The target is dephospho-CoA kinase from unclassified Elusimicrobiota.

Target sequence: MIIGLTGGIASGKSLALREFSRCGARALALDDVARLQARRGGPAYHGIIKAFGPAVLDSSGEIDRSRLGRRVFASVSARRKLEKITHPVILREMRKQVCGRGGGPCVVDAPLLFEAGLQKEFDLTLLVAAGCGLQLSRLKRREGLSLVQARRRIAAQMPFSAKEKLADIVLRNKGSRKEFQRRIRQYYRALELIGA

Starting binder: METKRERYKMFKREMRKSKELVEEEVEKFVEEFGDASYDDIVEFVSETVDRYLEELLKRYGRKSKRFRIYLKALLRLVYYDIVNKYKD

Backbone model:
């Protein structure tokens, strides 16, 4: 069973992922997989260079994620072009890594799951939800952002109501940290039974 | 030959349908009983989910003990997803 885990900025997704791992879930970060596919010698490397030119390379010949990010940040067409190159190889490697020894559920951390249209690549999708105030305070503390910058980051994401309609399960991060961890354990026990 | 992915597709479909139906009933319950407590809502959700479990077992006919465990786990996810909306 492959479970896609996402959440809004600073929603508590990392806490949920850690708690799933404590329960025995295998964890995979999709961003880590993506970095490996774009490395020199990786299956996305030449396609990215063909599409965006050698200006995205650093002095060592590796793709500079900051330079590539700037090229696709302001252009929907450039982002879609990059996604067409990278998603097939990222998803193939994800499936290969989860196809190993068949244990309990594999939880894949996919920060932009719905924005990238990846929901059909998972057996189930989980959305971590937190109140806006909690997200703002966490962004300020963790990333050193001003209140204005934090609000801008939250507003750049797909609206929560839209994500809620797309998600199979919503993990609500309300109350204490311990209360949220208990909810994660409850969800995992049911998911483990379904995955067996 | 049934695969795990085919089972997951069926459970995802039934979970979504059950969630929509149970949510609709719960919303009507909360609207009708505007002073309902969290415990009242939890009890109503539990009873409603149990009824829908029975309906699912009828629809899929007599199946193995393992299949019944899968349907119970599916509706447990529905139960958690709904009651946690009302916990404040």
């Amino acid at each position: 069973m492959i479970i896609g885990l996402t959440g809004g900025i600073a929603s508590g997704k990392s806490l949920a992922l850690r708690e799933f791992s404590r329960c025995g879930a295998r964890a995979l970060a999709l961003d880590d997989v993506a970095r490996l596919q774009a490395r020199r010698g990786g299956p996305a490397y030449h396609g990215i260079i063909k599409a965006f030119g050698p200006a995205v390379l650093d002095s060592s010949g590796e793709i500079d994620r900051s330079r590539l990010g700037r090229r696709v940040f302001a252009s929907v067409s450039a982002r879609r072009k990059l996604e067409k190159i990278t998603h097939p190889v990222i998803l193939r490697e994800m499936r290969k890594q989860v196809c190993g020894r068949g244990g309990g559920p594999c939880v894949v951390d996919a920060p932009l799951l719905f924005e990238a249209g990846l929901q059909k690549e998972f057996d189930l999708t989980l959305l971590v939800a937190a109140g806006c105030g909690l997200q703002l305070s966490r962004l300020k503390r963790r990333e050193g952002l001003s209140l204005v910058q934090a609000r801008r980051r939250i507003a750049a994401q797909m609206p929560f109501s839209a994500k809620e309609k797309l998600a199979d399960i919503v993990l609500r991060n309300k109350g204490s940290r311990k209360e949220f961890q208990r909810r994660i354990r409850q969800y995992y026990r049911a998911l483990e039974l379904i995955g067996a | 030959m049934e695969t795990k992915r085919e089972r997951y597709k069926m459970f995802k479909r039934e979970m979504r349908k059950s969630k929509e139906l149970v949510e609709e009933e719960v919303e009507k319950f909360v609207e009708e009983f505007g002073d309902a407590s969290y415990d009242d809502i939890v009890e109503f959700v539990s009873e409603t989910v149990d009824r829908y479990l029975e309906e699912l077992l009828k629809r899929y006919g007599r199946k193995s003990k393992r299949f019944r465990i899968y349907l119970k786990a599916l509706l447990r996810l529905v139960y958690y997803d709904i009651v946690n909306k009302y916990k404040d």

Every structure and binding outcome here comes from a computer model, and none has been measured.

## R7V+D81L

Our first baseline is the starting binder. Its R7 hydrogen-bonds to the backbone of target I194 and A196, and its D81 to target V170 and Y187. The mutant is predicted to bind worse. The pose shifts, and neither new residue keeps a steady contact. Losing polar anchors probably hurts, though we cannot separate the two replacements.

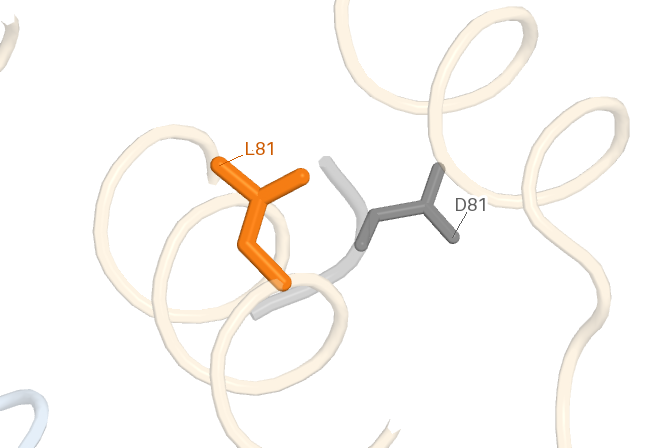
D81L, with the old binder overlaid on the new pose; close-ups show old side chains gray, new ones orange and target residues blue, though none is near enough here. Here and below, any dashes link polar atoms that lie close in one sampled model; the text follows the consensus of the predictions, so the two can differ.

## Y8M+K85I

Y8 rests against target M1, D123, I194 and G195, hydrogen-bonding to the G195 backbone, while K85 lies along target R172. Predicted affinity decreases. M8 keeps much of the packing but loses G195, and I85 only grazes R172 and K174. Either loss could be responsible.

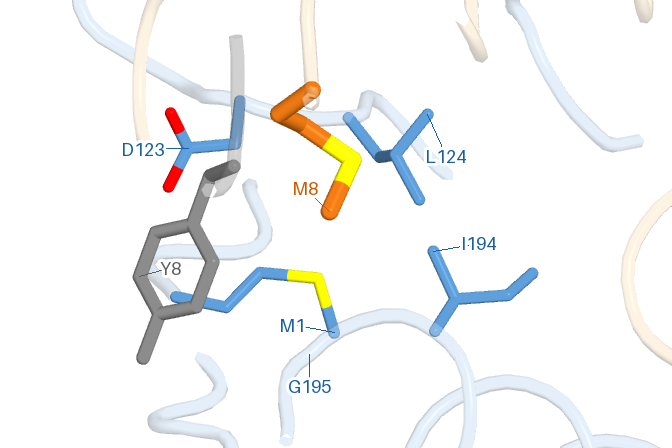
Y8M with target M1, D123, L124, I194 and G195.

## K85Y

Here only K85, the neighbor of target R172, changes. The replacement is predicted to be neutral, so the baseline stays. Tyrosine also leans on R172, suggesting that this contact does not require lysine.

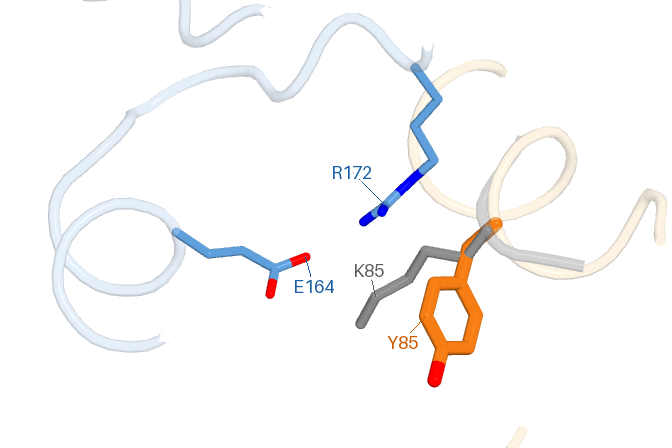
K85Y with target E164 and R172.

## F11H

F11, in the binder's first helix, packs against target I194. This mutant comes out far behind in the prediction. Histidine finds no steady contact, and binder Y8 loses touch with target I194 and G195. A smaller, more polar ring is probably a poor cover for isoleucine.

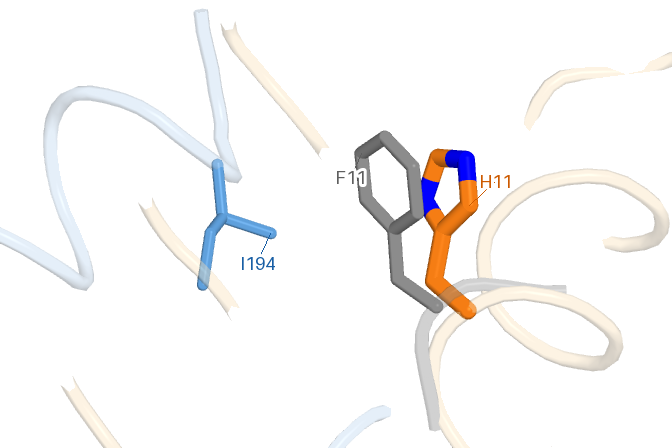
F11H with target I194.

## K12R

Next door, K12 touches target L124 and forms a salt bridge with target D168. Predicted affinity increases, and K12R enters the baseline. Arginine keeps both interactions, while binder R16 gains hydrogen bonds to the backbone of target K165, L166 and A167. The broader charged group may help settle the helix against this loop.

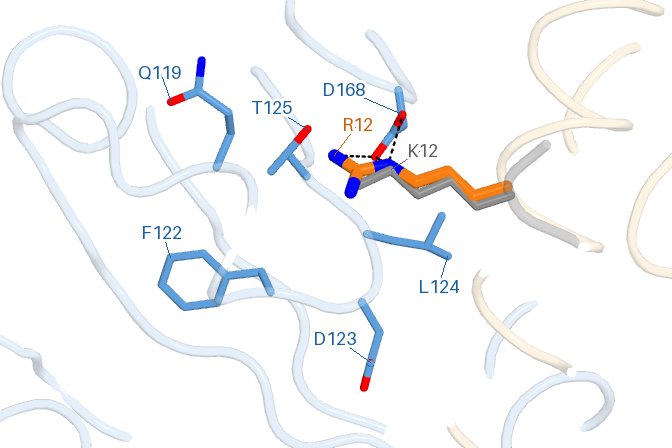
K12R with target Q119, F122, D123, L124, T125 and D168.

## K19V+D81F

K19 now hydrogen-bonds to the backbone of target D168. D81 touches target I169 and bonds to V170 and Y187. The pair is predicted to destabilize the complex. Neither replacement holds a steady contact, and the binder sits differently. Both mutants with a hydrophobic residue at 81 change pose, which hints at an anchoring role, although each carries a second replacement.

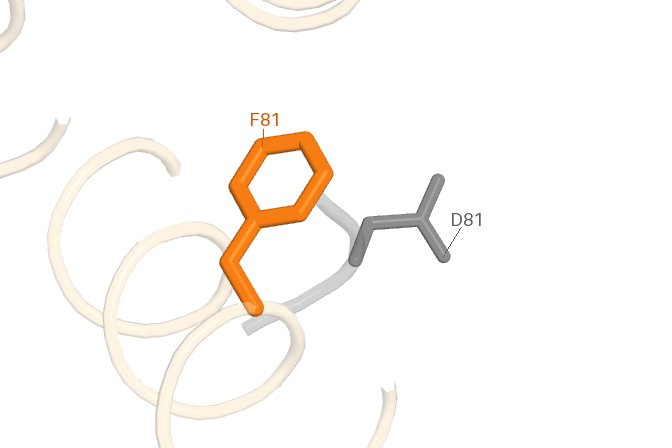
D81F, with the old binder overlaid on the new pose and no target residue near enough to draw.

## Y8I+Y70D

Y8 contacts target M1, D123 and G195. Y70, in the third helix, covers target L193 and I194 and bonds to the A196 backbone. The mutant is predicted to bind far worse. I8 retains only D123, D70 merely brushes its partners, and binder F11 loses target I194. Shorter side chains probably leave the target's C-terminal end poorly covered, and aspartate brings charge to a hydrophobic surface.

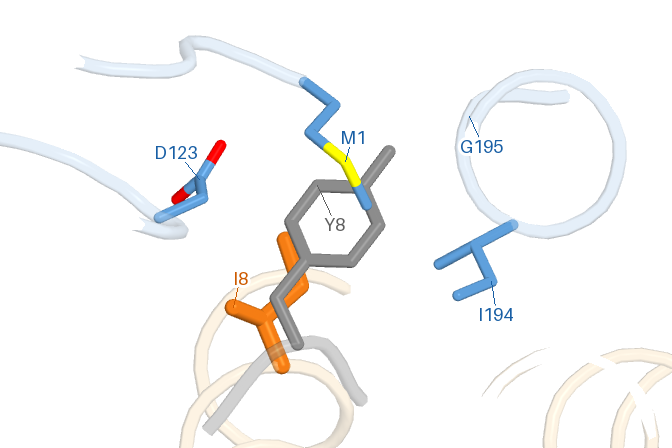
Y8I with target M1, D123, I194 and G195.

## K4L+Y80F

K4 has no steady partner, while Y80 lies against target Q186 and Y187. In the prediction, this mutant falls behind. L4 stays out of contact and F80 keeps the packing, but binder N84 loses its hydrogen bond to target R183. The contacts do not reveal which replacement is responsible.

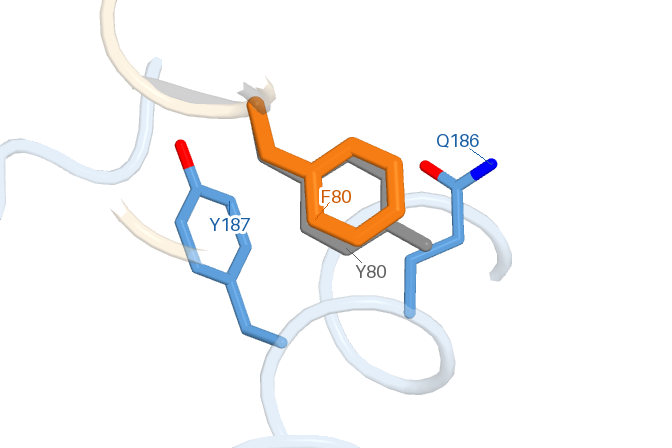
Y80F with target Q186 and Y187.

## R5Q+K87H

R5 sits near the like charge of target R95, and K87, in the binder's tail, skims target K174 and R183. Predicted affinity is essentially unchanged, and we keep the baseline. Q5 makes no steady contact, while H87 bonds to R183 and, through its backbone, to K174. Binder L77 loses target I194, so gains and losses may cancel.

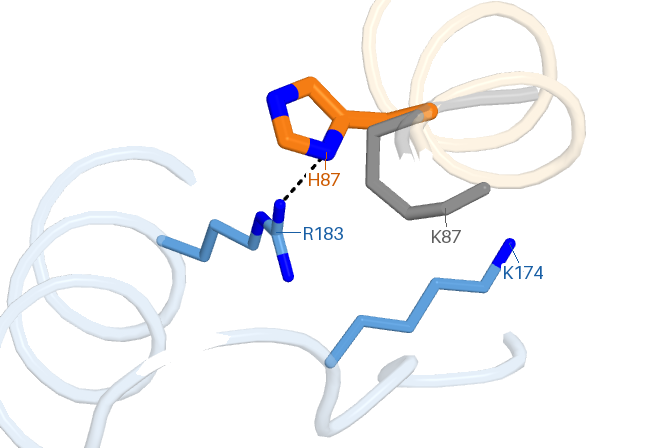
K87H with target K174 and R183.

## Y8F+M15A

Y8 bonds to the backbone of target G195, and M15 rests on target D168 and I169. Together, these replacements are predicted to be strongly deleterious. The model finds no confident pose, so we have no new contacts to read. Removing the tyrosine hydroxyl and most of the methionine side chain may weaken the first helix's hold at both places.

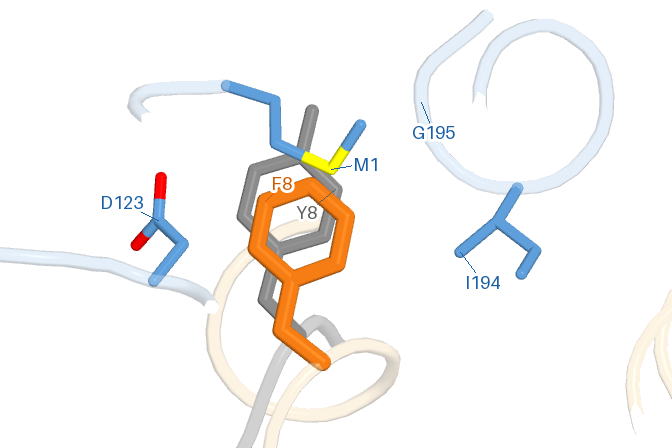
Y8F with target M1, D123, I194 and G195.

## L77V

L77 reaches from the third helix into a patch formed by target I169, Y187, A190, L191 and I194. The mutant is predicted to bind worse. Valine keeps only I169 and Y187. It is still hydrophobic, but apparently too short to span the patch.

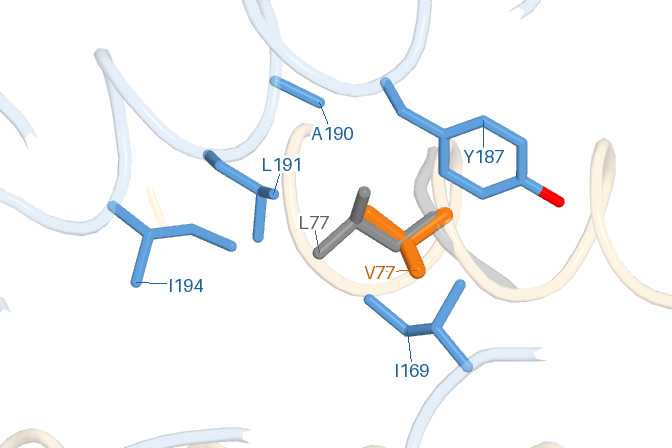
L77V with target I169, Y187, A190, L191 and I194.

## N84F+K87D

N84 hydrogen-bonds to target R183 and Y187, while K87 makes only glancing contact with target K174 and R183. The pair is predicted to stabilize the complex, and both replacements join K12R in the baseline. F84 packs against R183 and Y187. D87 forms a salt bridge with R183, and its backbone bonds to K174. An aromatic face and a negative charge both plausibly suit that arginine, but neither is tested alone.

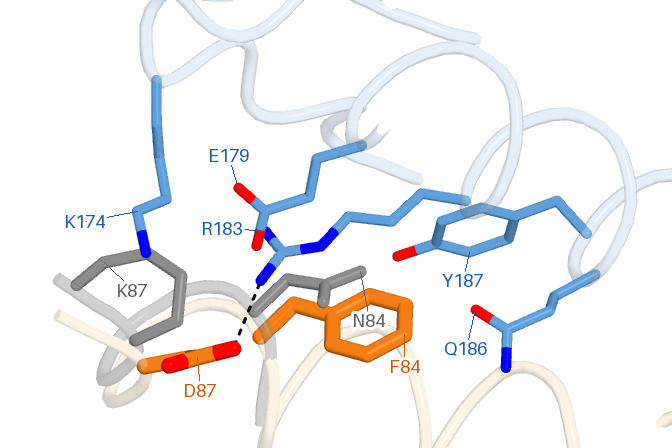
N84F+K87D with target K174, E179, R183, Q186 and Y187.

## D81E

D81 touches target I169 and hydrogen-bonds to Y187 and the V170 backbone. Glutamate keeps the charge and adds one carbon. Predicted affinity decreases sharply. E81 still bonds to V170, and its backbone to Y187, but the side-chain bond to Y187 disappears. That modest change hardly explains so large a drop, though it suggests the site needs aspartate's exact reach.

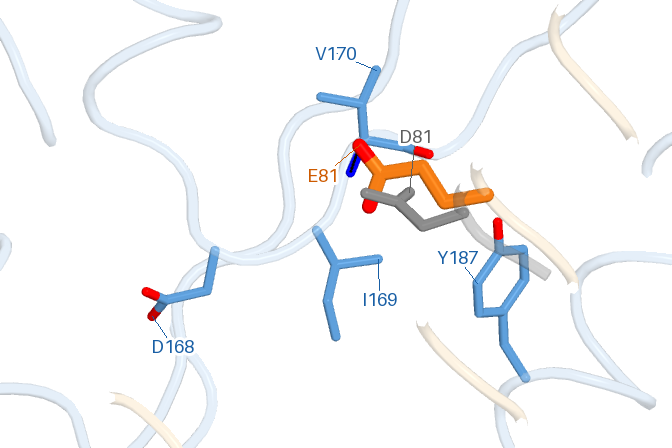
D81E with target D168, I169, V170 and Y187.

## A73G

A73 nestles against target A190, L193 and I194. The replacement is predicted to be deleterious. Glycine scarcely reaches these residues, and binder Y70 and L77 lose some packing too. The methyl group probably fills a small space, and glycine may also loosen the helix.

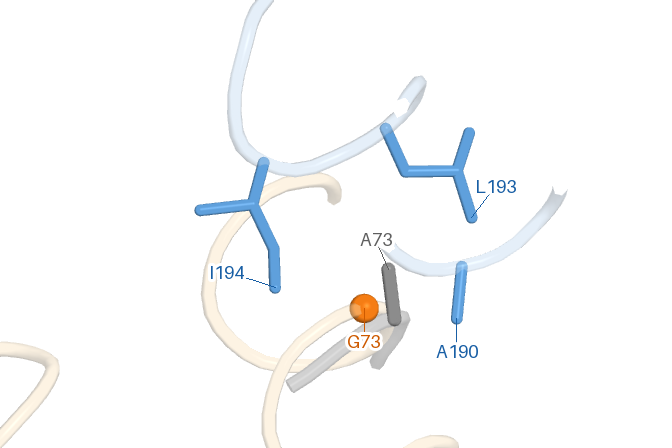
A73G with target A190, L193 and I194.

## I69N

I69 only grazes target L193. The mutant comes out level in the prediction and is not carried forward. Asparagine makes no steady contact, so the original touch probably contributes little.

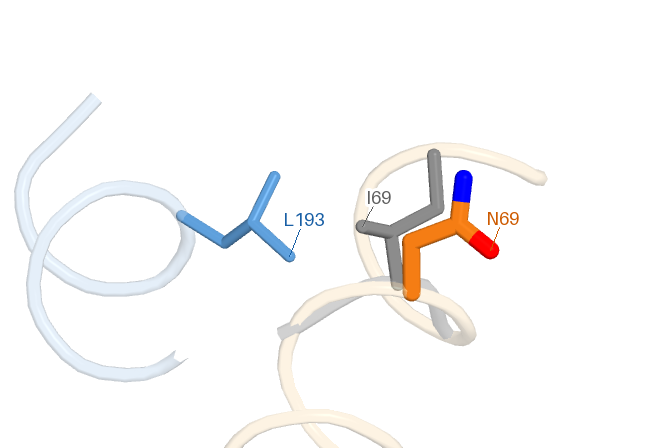
I69N with target L193.

## I69N+K85Y

This mutant replaces both I69, at the edge of target L193, and K85, which lies against the like-charged target R172. Predicted affinity decreases. N69 has no steady partner, Y85 keeps R172, and the distant binder Y8 loses packing with target G195. The contacts offer no clear cause. Each replacement is neutral alone in the prediction, although K85Y is tested singly only on the starting binder.

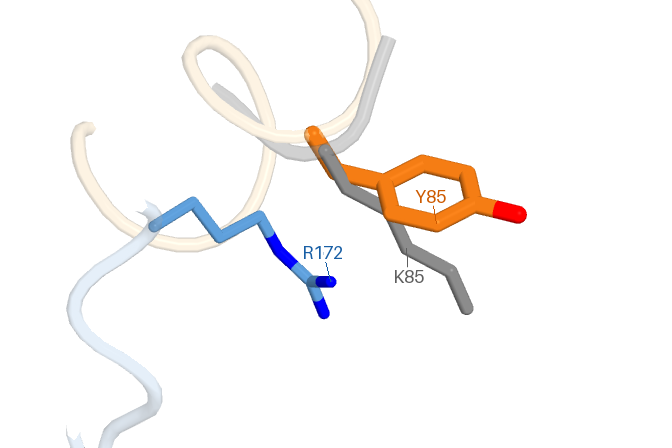
K85Y with target R172.

## What this target wants

The best design carries K12R+N84F+K87D and is predicted to bind far better than the starting binder, with a confidently modelled interface.

Final binder: METKRERYKMFRREMRKSKELVEEEVEKFVEEFGDASYDDIVEFVSETVDRYLEELLKRYGRKSKRFRIYLKALLRLVYYDIVFKYDD

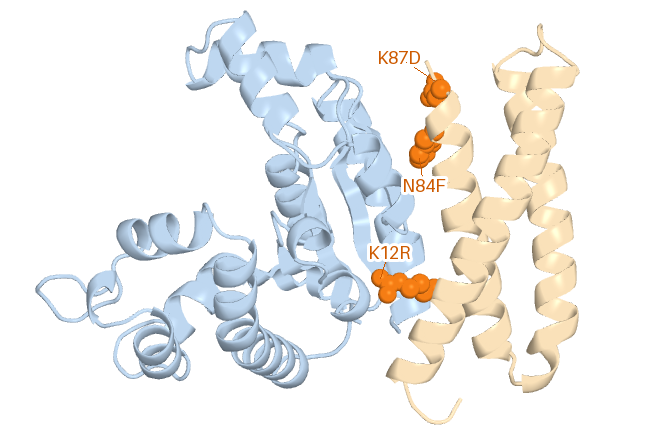
The final complex, with the target pale blue, the binder pale orange and side chains that differ from the start as orange spheres.

The predictions favor close hydrophobic packing around target A190, L193 and I194, with phenylalanine at binder position 11, alanine at 73 and leucine at 77. They also support keeping Y8, M15 and Y70, though those are only changed in pairs.

Around that core, the model prefers specific polar partners. Binder R12 and R16 engage target D168 and its loop, while D81 reaches target V170 and Y187. Binder F84 and D87, favored as a pair, meet target R183 with an aromatic ring and an opposite charge.

By these predictions, we should avoid shrinking the packing residues or making them polar, and avoid a longer or hydrophobic side chain at 81. Binder positions 69 and 85 each appear to tolerate a change, but replacements that look harmless separately still need checking together.